Q: How does a small protein grip a surface where acidic and oily side chains sit side by side? Covering the oily ones is favorable, but stripping water from charges has a cost. That is the problem on this TonB family domain protein from Capnocytophaga, paired here with a 66-residue minibinder.

Target sequence: MKAIKTLVTSILLVATFATTQAQDSKAVDINNTSVVKQKPHCLHYQSIYTTKEANFDECLNDWIVNNLNYPQEALNKKIKGNVKVYYLIDKKGNFSVQKVEGEPILAAEGKRLFQKFPKMAPAKDAQGREIDVQGIYPLEFDFDVVK

Starting binder: MKKTEDELRREAREAAEELARERGFDPDSAVVRFPLPPHVNPDGTLYFVVFLPGGQLVRMAAKVDQ

Structure prediction before any mutation:
Amino acid sequence: MKAIKTLVTSILLVATFATTQAQDSKAVDINNTSVVKQKPHCLHYQSIYTTKEANFDECLNDWIVNNLNYPQEALNKKIKGNVKVYYLIDKKGNFSVQKVEGEPILAAEGKRLFQKFPKMAPAKDAQGREIDVQGIYPLEFDFDVVK
Amino acid sequence: MKKTEDELRREAREAAEELARERGFDPDSAVVRFPLPPHVNPDGTLYFVVFLPGGQLVRMAAKVDQ
């Protein structure tokens, strides 16, 4: 009789997990142009091409260029692959990593790279309201000997 | 000693243009960026990043020939 209560507890844990997933899915896809009218932009980070128009893509590109590493162990073991960084930018402009997919050594670098990403001006909808947005940033780790 | 950092940077541009062609993009659409300051690994590889249309990102390390 006590063993049956243990099984019920396991079922309740599954339900708790599902509730957590529902909370994580409330952000708008950053590429949903019917809702997202202004993408995030840099508050404190300037593009090396311009100081006044660091749009979302420029902010990301400059950050990646100056902060991305190819992990030395991955180079030594000739590990290549694609990493997907699932991110959220909340209505206060805080950038956070939700999940990273890929080869563990490479995925760890993808996570490290974005965990320190600076605060941004948040995305806005058509009414000028700040909104939570989410997206996926692909990182391809590859190498070749340049002849 | 076979290559300087400047030679490696030029070859990185050529590799990026070839990568763009392989993926169906105009070679001129590839953007090659190097970290500031430049990063050369102890094994002689030079880090660089290639940006392609559509948000693809390639992190490549190029080895300086001995």

A: The site spans a strand, neighboring helices and a loop. All structures here are computed, so every effect on binding is a prediction rather than a measurement. Each trial changes the best design so far and is compared with it, and only improvements carry forward.

Q: What happens to binding when the binder carries R33S+V58H?

A: It probably deteriorates sharply. Arg33, on the binder's first strand, forms a salt bridge with target Asp62 and rests against target Val65, while Val58, on its third strand, grazes target Glu140. The variant has no reliable placement on the target, and neither change can be blamed alone.

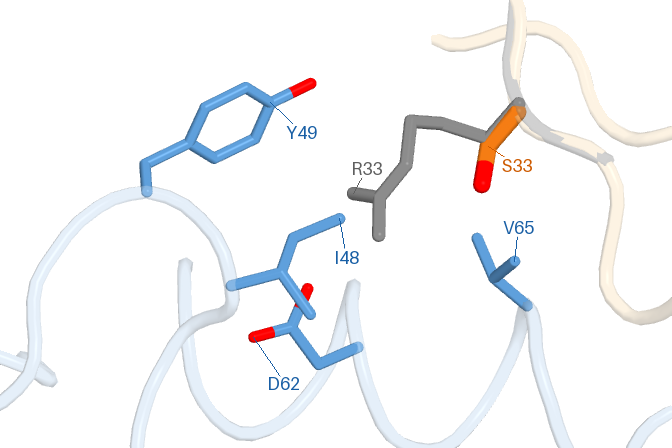
R33S laid onto the earlier pose near target Asp62 and Val65, with the old side chain gray, the new one orange and target residues blue. In every panel, a dashed line is a polar contact in that particular model; some don't hold up in repeat predictions, and the text doesn't count them.

Q: Does F34L improve the fit at the interface?

A: No, predicted binding worsens. Phe34, in a binder loop, only brushes target Val65, yet with leucine the pose becomes uncertain. So faint a contact does not explain the loss.

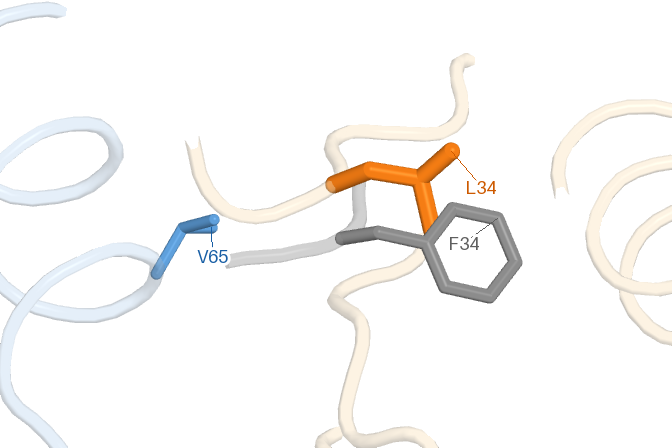
F34L beside target Val65.

Q: Briefly, F51I and binding?

A: It is expected to impair it. Phe51, on the binder's second strand, lies against Asn61 and Val65 of a target helix. Isoleucine gives no dependable pose, perhaps because a shorter, branched side chain cannot cover the same surface as a flat ring.

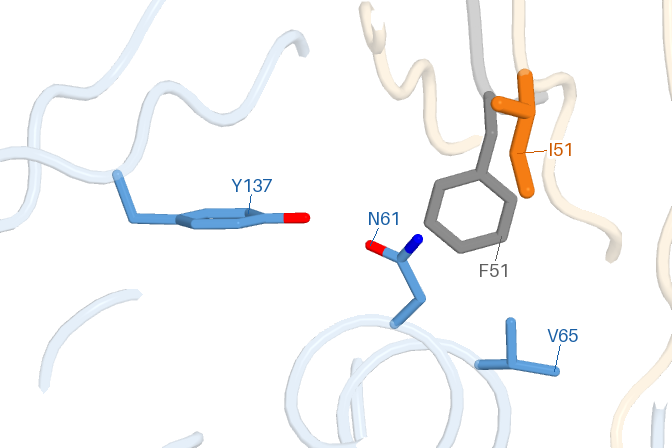
F51I with target Asn61, Val65 and Tyr137.

Q: Quick check on D65E: gain, loss, or wash?

A: A predicted wash. The binder's loop residue Asp65 hardly reaches target Val146, and glutamate keeps the charge without finding a lasting partner.

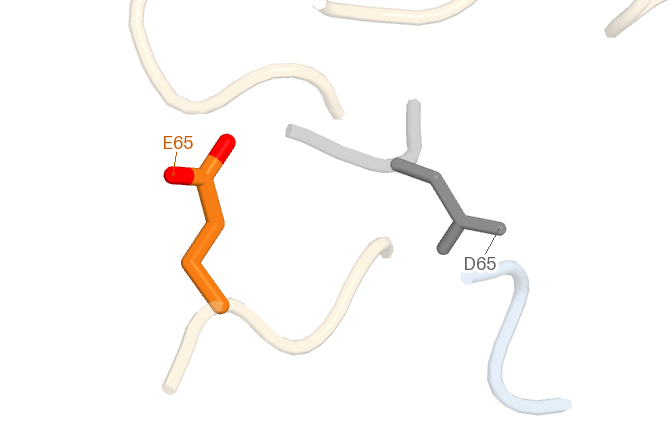
D65E with the old binder laid onto the new pose and no target residue near enough to draw.

Q: How does binding respond to R33K+M60L?

A: It probably stays level. Binder Lys33 is still positive and keeps both the salt bridge to target Asp62 and the contact with Val65. On the binder's third strand, Leu60 meets target Asp142 more fully than methionine does, with no net benefit for the pair.

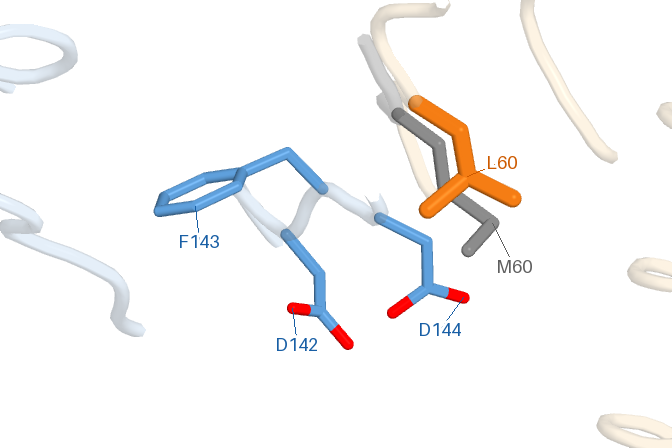
M60L beside target Asp142, Phe143 and Asp144.

Q: Does L8I+A62Y make the surfaces more complementary?

A: No, modeled binding becomes much worse. Leu8, in the binder's first helix, has no consistent target contact, and Ala62, on its third strand, just reaches target Asp144. A bulky tyrosine might crowd that strand, but the variant cannot be placed reliably and either change could be responsible.

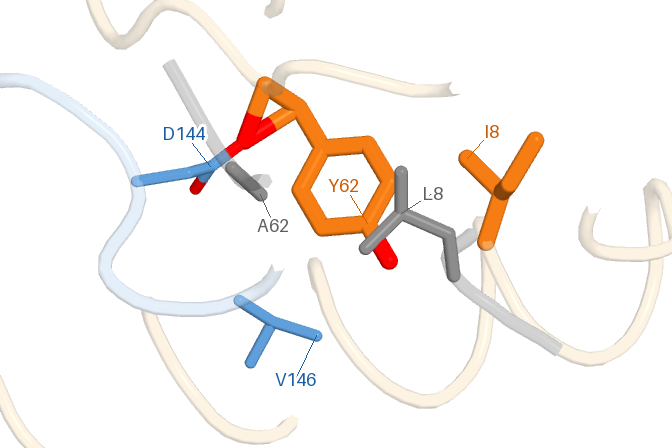
L8I+A62Y with target Asp144 and Val146.

Q: In short, what does E11I do to binding?

A: It likely impairs it. Glu11, in the binder's first helix, leans on target Val146. Isoleucine might seem a natural partner for valine, but in this design it leaves the pose unresolved.

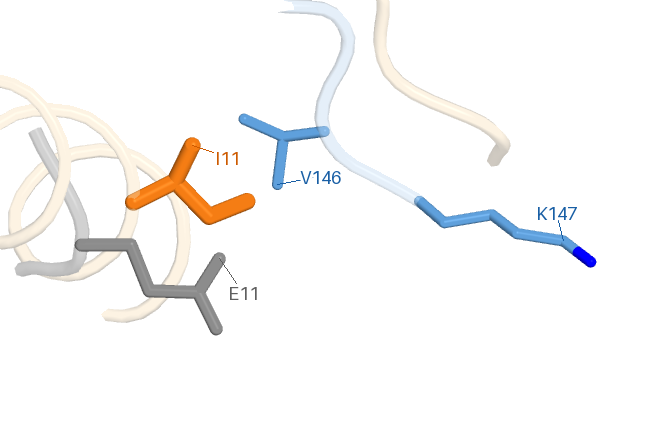
E11I near target Val146 and Lys147.

Q: And E11H: gain, loss, or wash?

A: A predicted loss, again with no trustworthy pose. Both replacements remove a negative charge from the binder, but its contact with target Val146 does not reveal why that should matter.

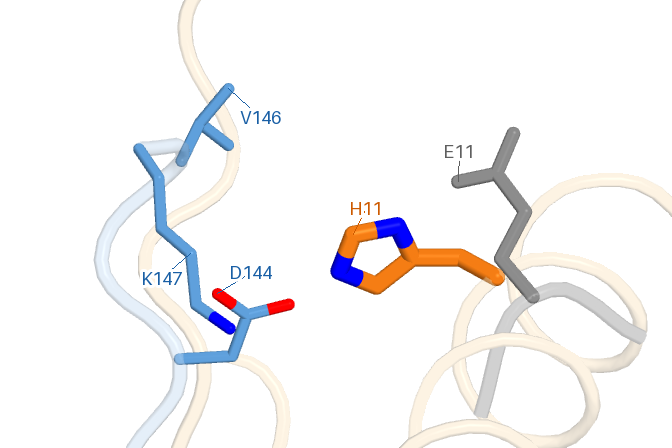
E11H with target Asp144, Val146 and Lys147.

Q: What happens to binding with N41D?

A: It probably deteriorates. Asn41, in a binder loop, skims target Leu75, and the aspartate variant has no convincing placement. The two side chains have similar shapes, so a new charge beside an oily residue is a plausible cause.

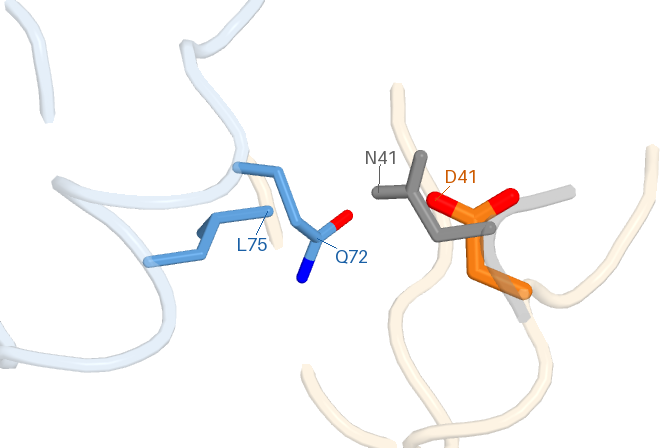
N41D laid onto the earlier pose near target Gln72 and Leu75.

Q: Does R59I improve complementarity?

A: Yes, predicted binding improves. Arg59, on the binder's third strand, only grazes target Glu140 and Asp142, despite their opposite charge. Ile59 nestles against target Leu68, Leu139 and Phe141, and its backbone hydrogen-bonds to the backbones of Glu140 and Asp142. The pose shifts, and binder Asp43 gains a hydrogen bond to target Gln72.

Isoleucine is hydrophobic and favors strand geometry, so it plausibly fills the oily patch while helping the two strands pair. R59I is carried forward.

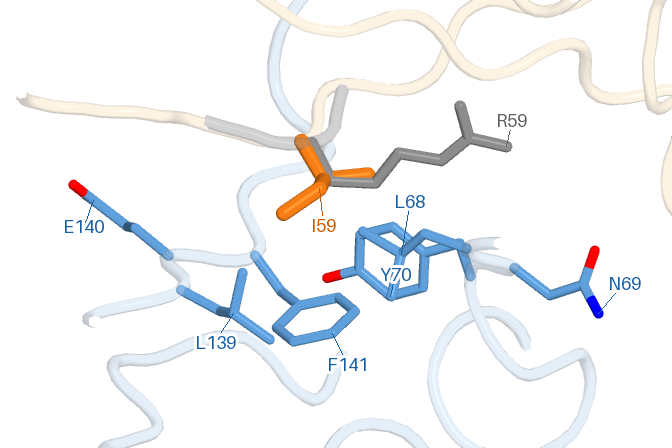
R59I among target Leu68, Leu139, Glu140 and Phe141.

Q: Briefly, R33M+F48M and binding?

A: The pair is predicted to impair it severely, leaving no reliable pose. Methionine cannot reproduce binder Arg33's salt bridge with target Asp62. Phe48, on the binder's second strand, makes no lasting target contact and may instead support the binder's fold. The two effects cannot be separated here.

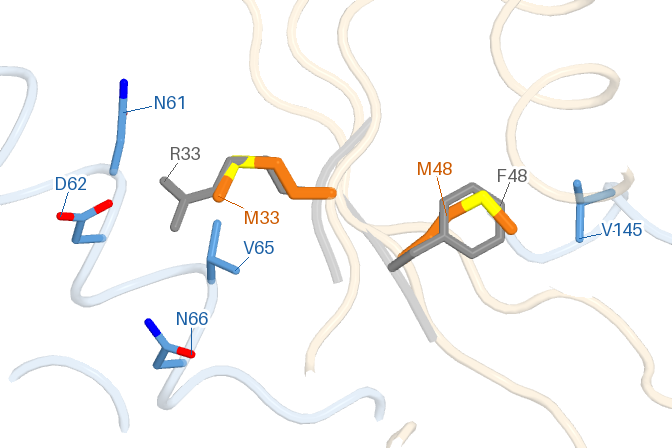
R33M+F48M laid onto the earlier pose, with target Asp62, Val65 and Val145.

Q: Is N41S a gain, a loss, or a wash?

A: A computed wash. In the shifted pose, binder Asn41 hydrogen-bonds to the backbone of target Tyr70 and touches Leu75, and serine does neither. Binder Leu36 and Tyr47 also lose contacts with target Asn66 and Asn69, respectively. Gains elsewhere may compensate: binder Pro35 meets target Leu68, binder Met60 meets target Asp142, and binder Lys63 pairs its backbone with that of target Val146. Asn41 stays.

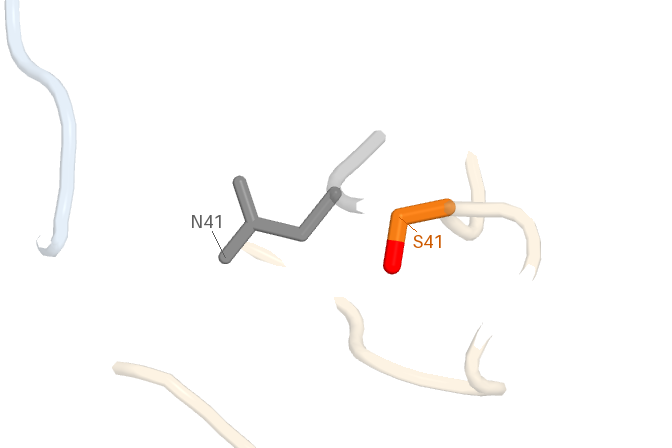
N41S with the old binder laid onto the new pose and no target residue within drawing range.

Q: What happens when the binder carries E11I+L57T?

A: Binding probably improves greatly. Binder Glu11 has no steady partner in the current pose, whereas Ile11 reaches target Val146. On the binder's third strand, Thr57 keeps leucine's contacts with target Ile64 and Tyr137 and its backbone bond to Glu140, then adds contact with Leu139 and a hydrogen bond to Tyr137. Binder Lys63 gains backbone bonds to target Asp144 and Val146, and binder Met60 meets target Asp142, though binder Leu36 loses its bond to target Asn66.

Threonine suits strands and offers a hydroxyl, which may help here. Still, E11I's earlier loss comes from a design without Ile59, so it does not prove that L57T does all the work. Both changes are kept.

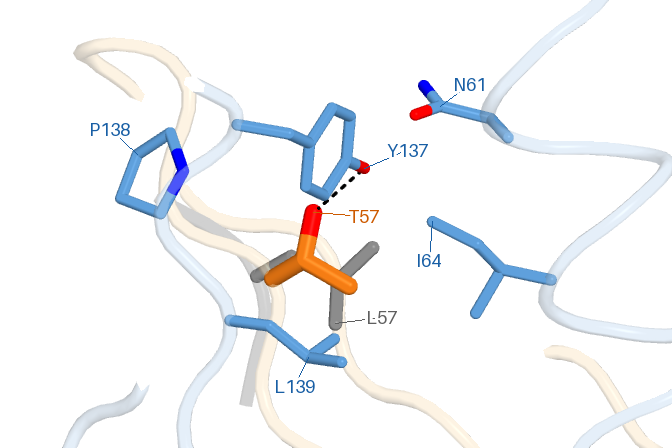
L57T with target Ile64, Tyr137 and Leu139.

Q: Does G55M+A61V improve the fit?

A: No, predicted binding worsens. Both sit on the binder's third strand. Met55 lies against target Tyr137 and Pro138, where glycine scarcely reaches Pro138. Val61 retains alanine's contacts with target Tyr70 and Leu75 and its backbone bonds to Asp142 and Asp144. However, binder Thr57 loses touch with target Ile64, so added bulk at either position may disturb how the strand sits.

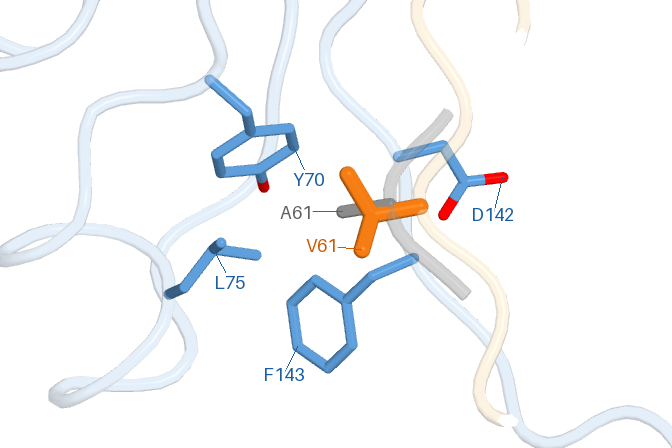
A61V among target Tyr70, Leu75, Asp142 and Phe143.

Q: In brief, F34M+P35V and binding?

A: No effect is expected. Both binder loop positions only brush target Val65 before and after, and Val35 gives up proline's faint contact with target Asn66.

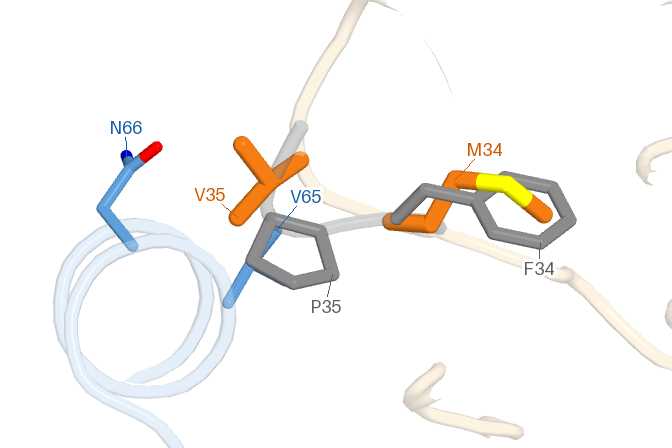
F34M+P35V beside target Val65 and Asn66.

Q: Quick check on R33K+Y47A: gain, loss, or wash?

A: A modeled wash. Binder Lys33 still touches target Val65, but this time lacks the salt bridge to Asp62. On the binder's second strand, Ala47 gives up tyrosine's contact with target Tyr70 and hardly reaches Leu68, while binder Pro35 gains contact with target Asn66. Neither the bridge nor the ring appears essential in this design.

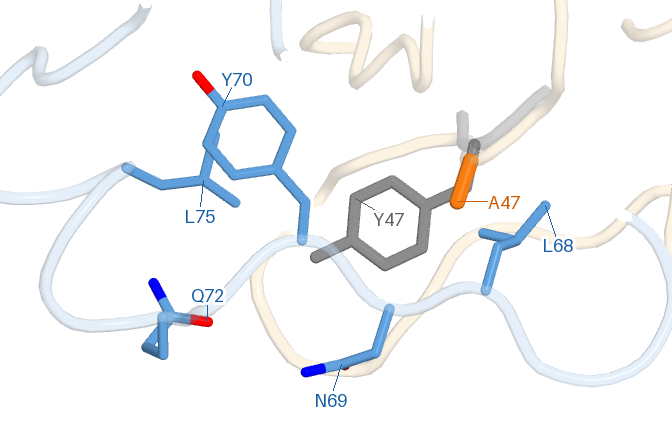
Y47A near target Leu68, Asn69 and Tyr70.

Q: What does Y47Q do to binding?

A: It probably improves it. Binder Tyr47 simply rests on target Tyr70, whereas Gln47 touches both Leu68 and Tyr70 and hydrogen-bonds to the Tyr70 backbone. A flexible side chain ending in an amide seems to suit a loop that exposes both oily groups and polar backbone. Y47Q joins the best design so far.

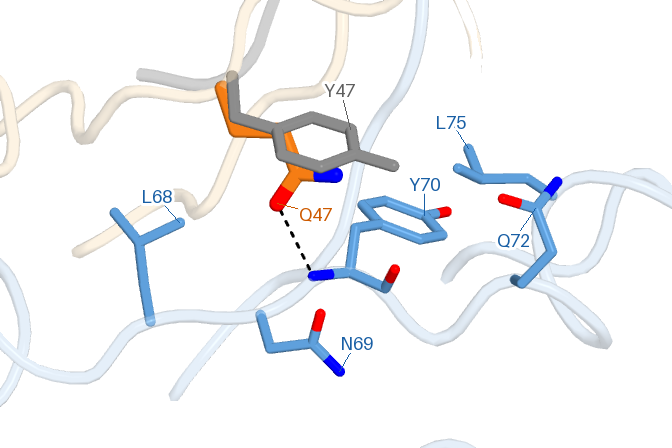
Y47Q with target Leu68, Asn69 and Tyr70.

Q: Does R33Q improve complementarity?

A: No, predicted binding is about unchanged, so Arg33 stays. Binder Gln33 loses the salt bridge to target Asp62 but still lies against Val65. This single change suggests that the charge is dispensable here. The large losses with serine and methionine involve companion changes and earlier designs, so they do not establish a need for it.

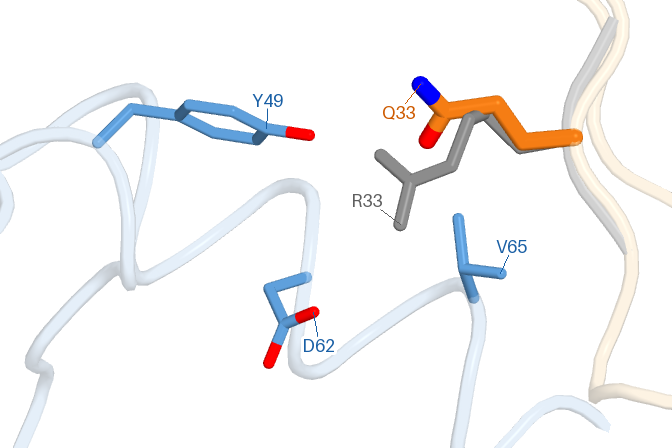
R33Q near target Tyr49, Asp62 and Val65.

Q: Which design comes out best overall?

A: The one carrying E11I+Y47Q+L57T+R59I. Its predicted binding is far better than that of the start, and its interface is modeled with confidence.

Final binder: MKKTEDELRRIAREAAEELARERGFDPDSAVVRFPLPPHVNPDGTLQFVVFLPGGQTVIMAAKVDQ

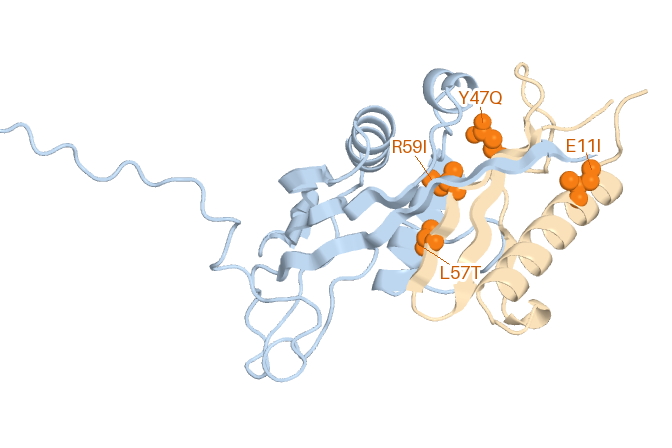
The whole final complex, with the target pale blue, the binder pale orange and side chains that differ from the start as orange spheres.

Q: What does this target want from a binder?

A: The predictions favor a binder strand that pairs with the target's backbone at Glu140, Asp142 and Asp144, through binder positions 57, 59 and 61. At 57 they favor threonine, which can both touch and hydrogen-bond to target Tyr137, although it appears only alongside Ile11, whose contact with target Val146 does not persist in the final model. At 59 they favor a branched hydrophobic side chain against target Ile64, Leu68, Leu139 and Phe141. At 61, a small alanine suffices against target Tyr70 and Leu75.

Beside that strand, they favor an amide at binder position 47 for the target Tyr70 backbone, with binder Val49 and the aromatic Phe51 covering target Val65. Binder Arg23 and Arg33 add salt bridges to target Glu140 and Asp62, respectively, though position 33 also accepts lysine or glutamine.

They disfavor isoleucine at binder position 51, leucine at 34 and aspartate at 41, and, less certainly because those changes come in pairs, extra bulk at 55, 61 or 62. They also argue against choosing a positive side chain just because acids lie nearby: at binder position 59, the favored arrangement meets the target's acidic residues through the backbone and gives the oily patch an oily partner.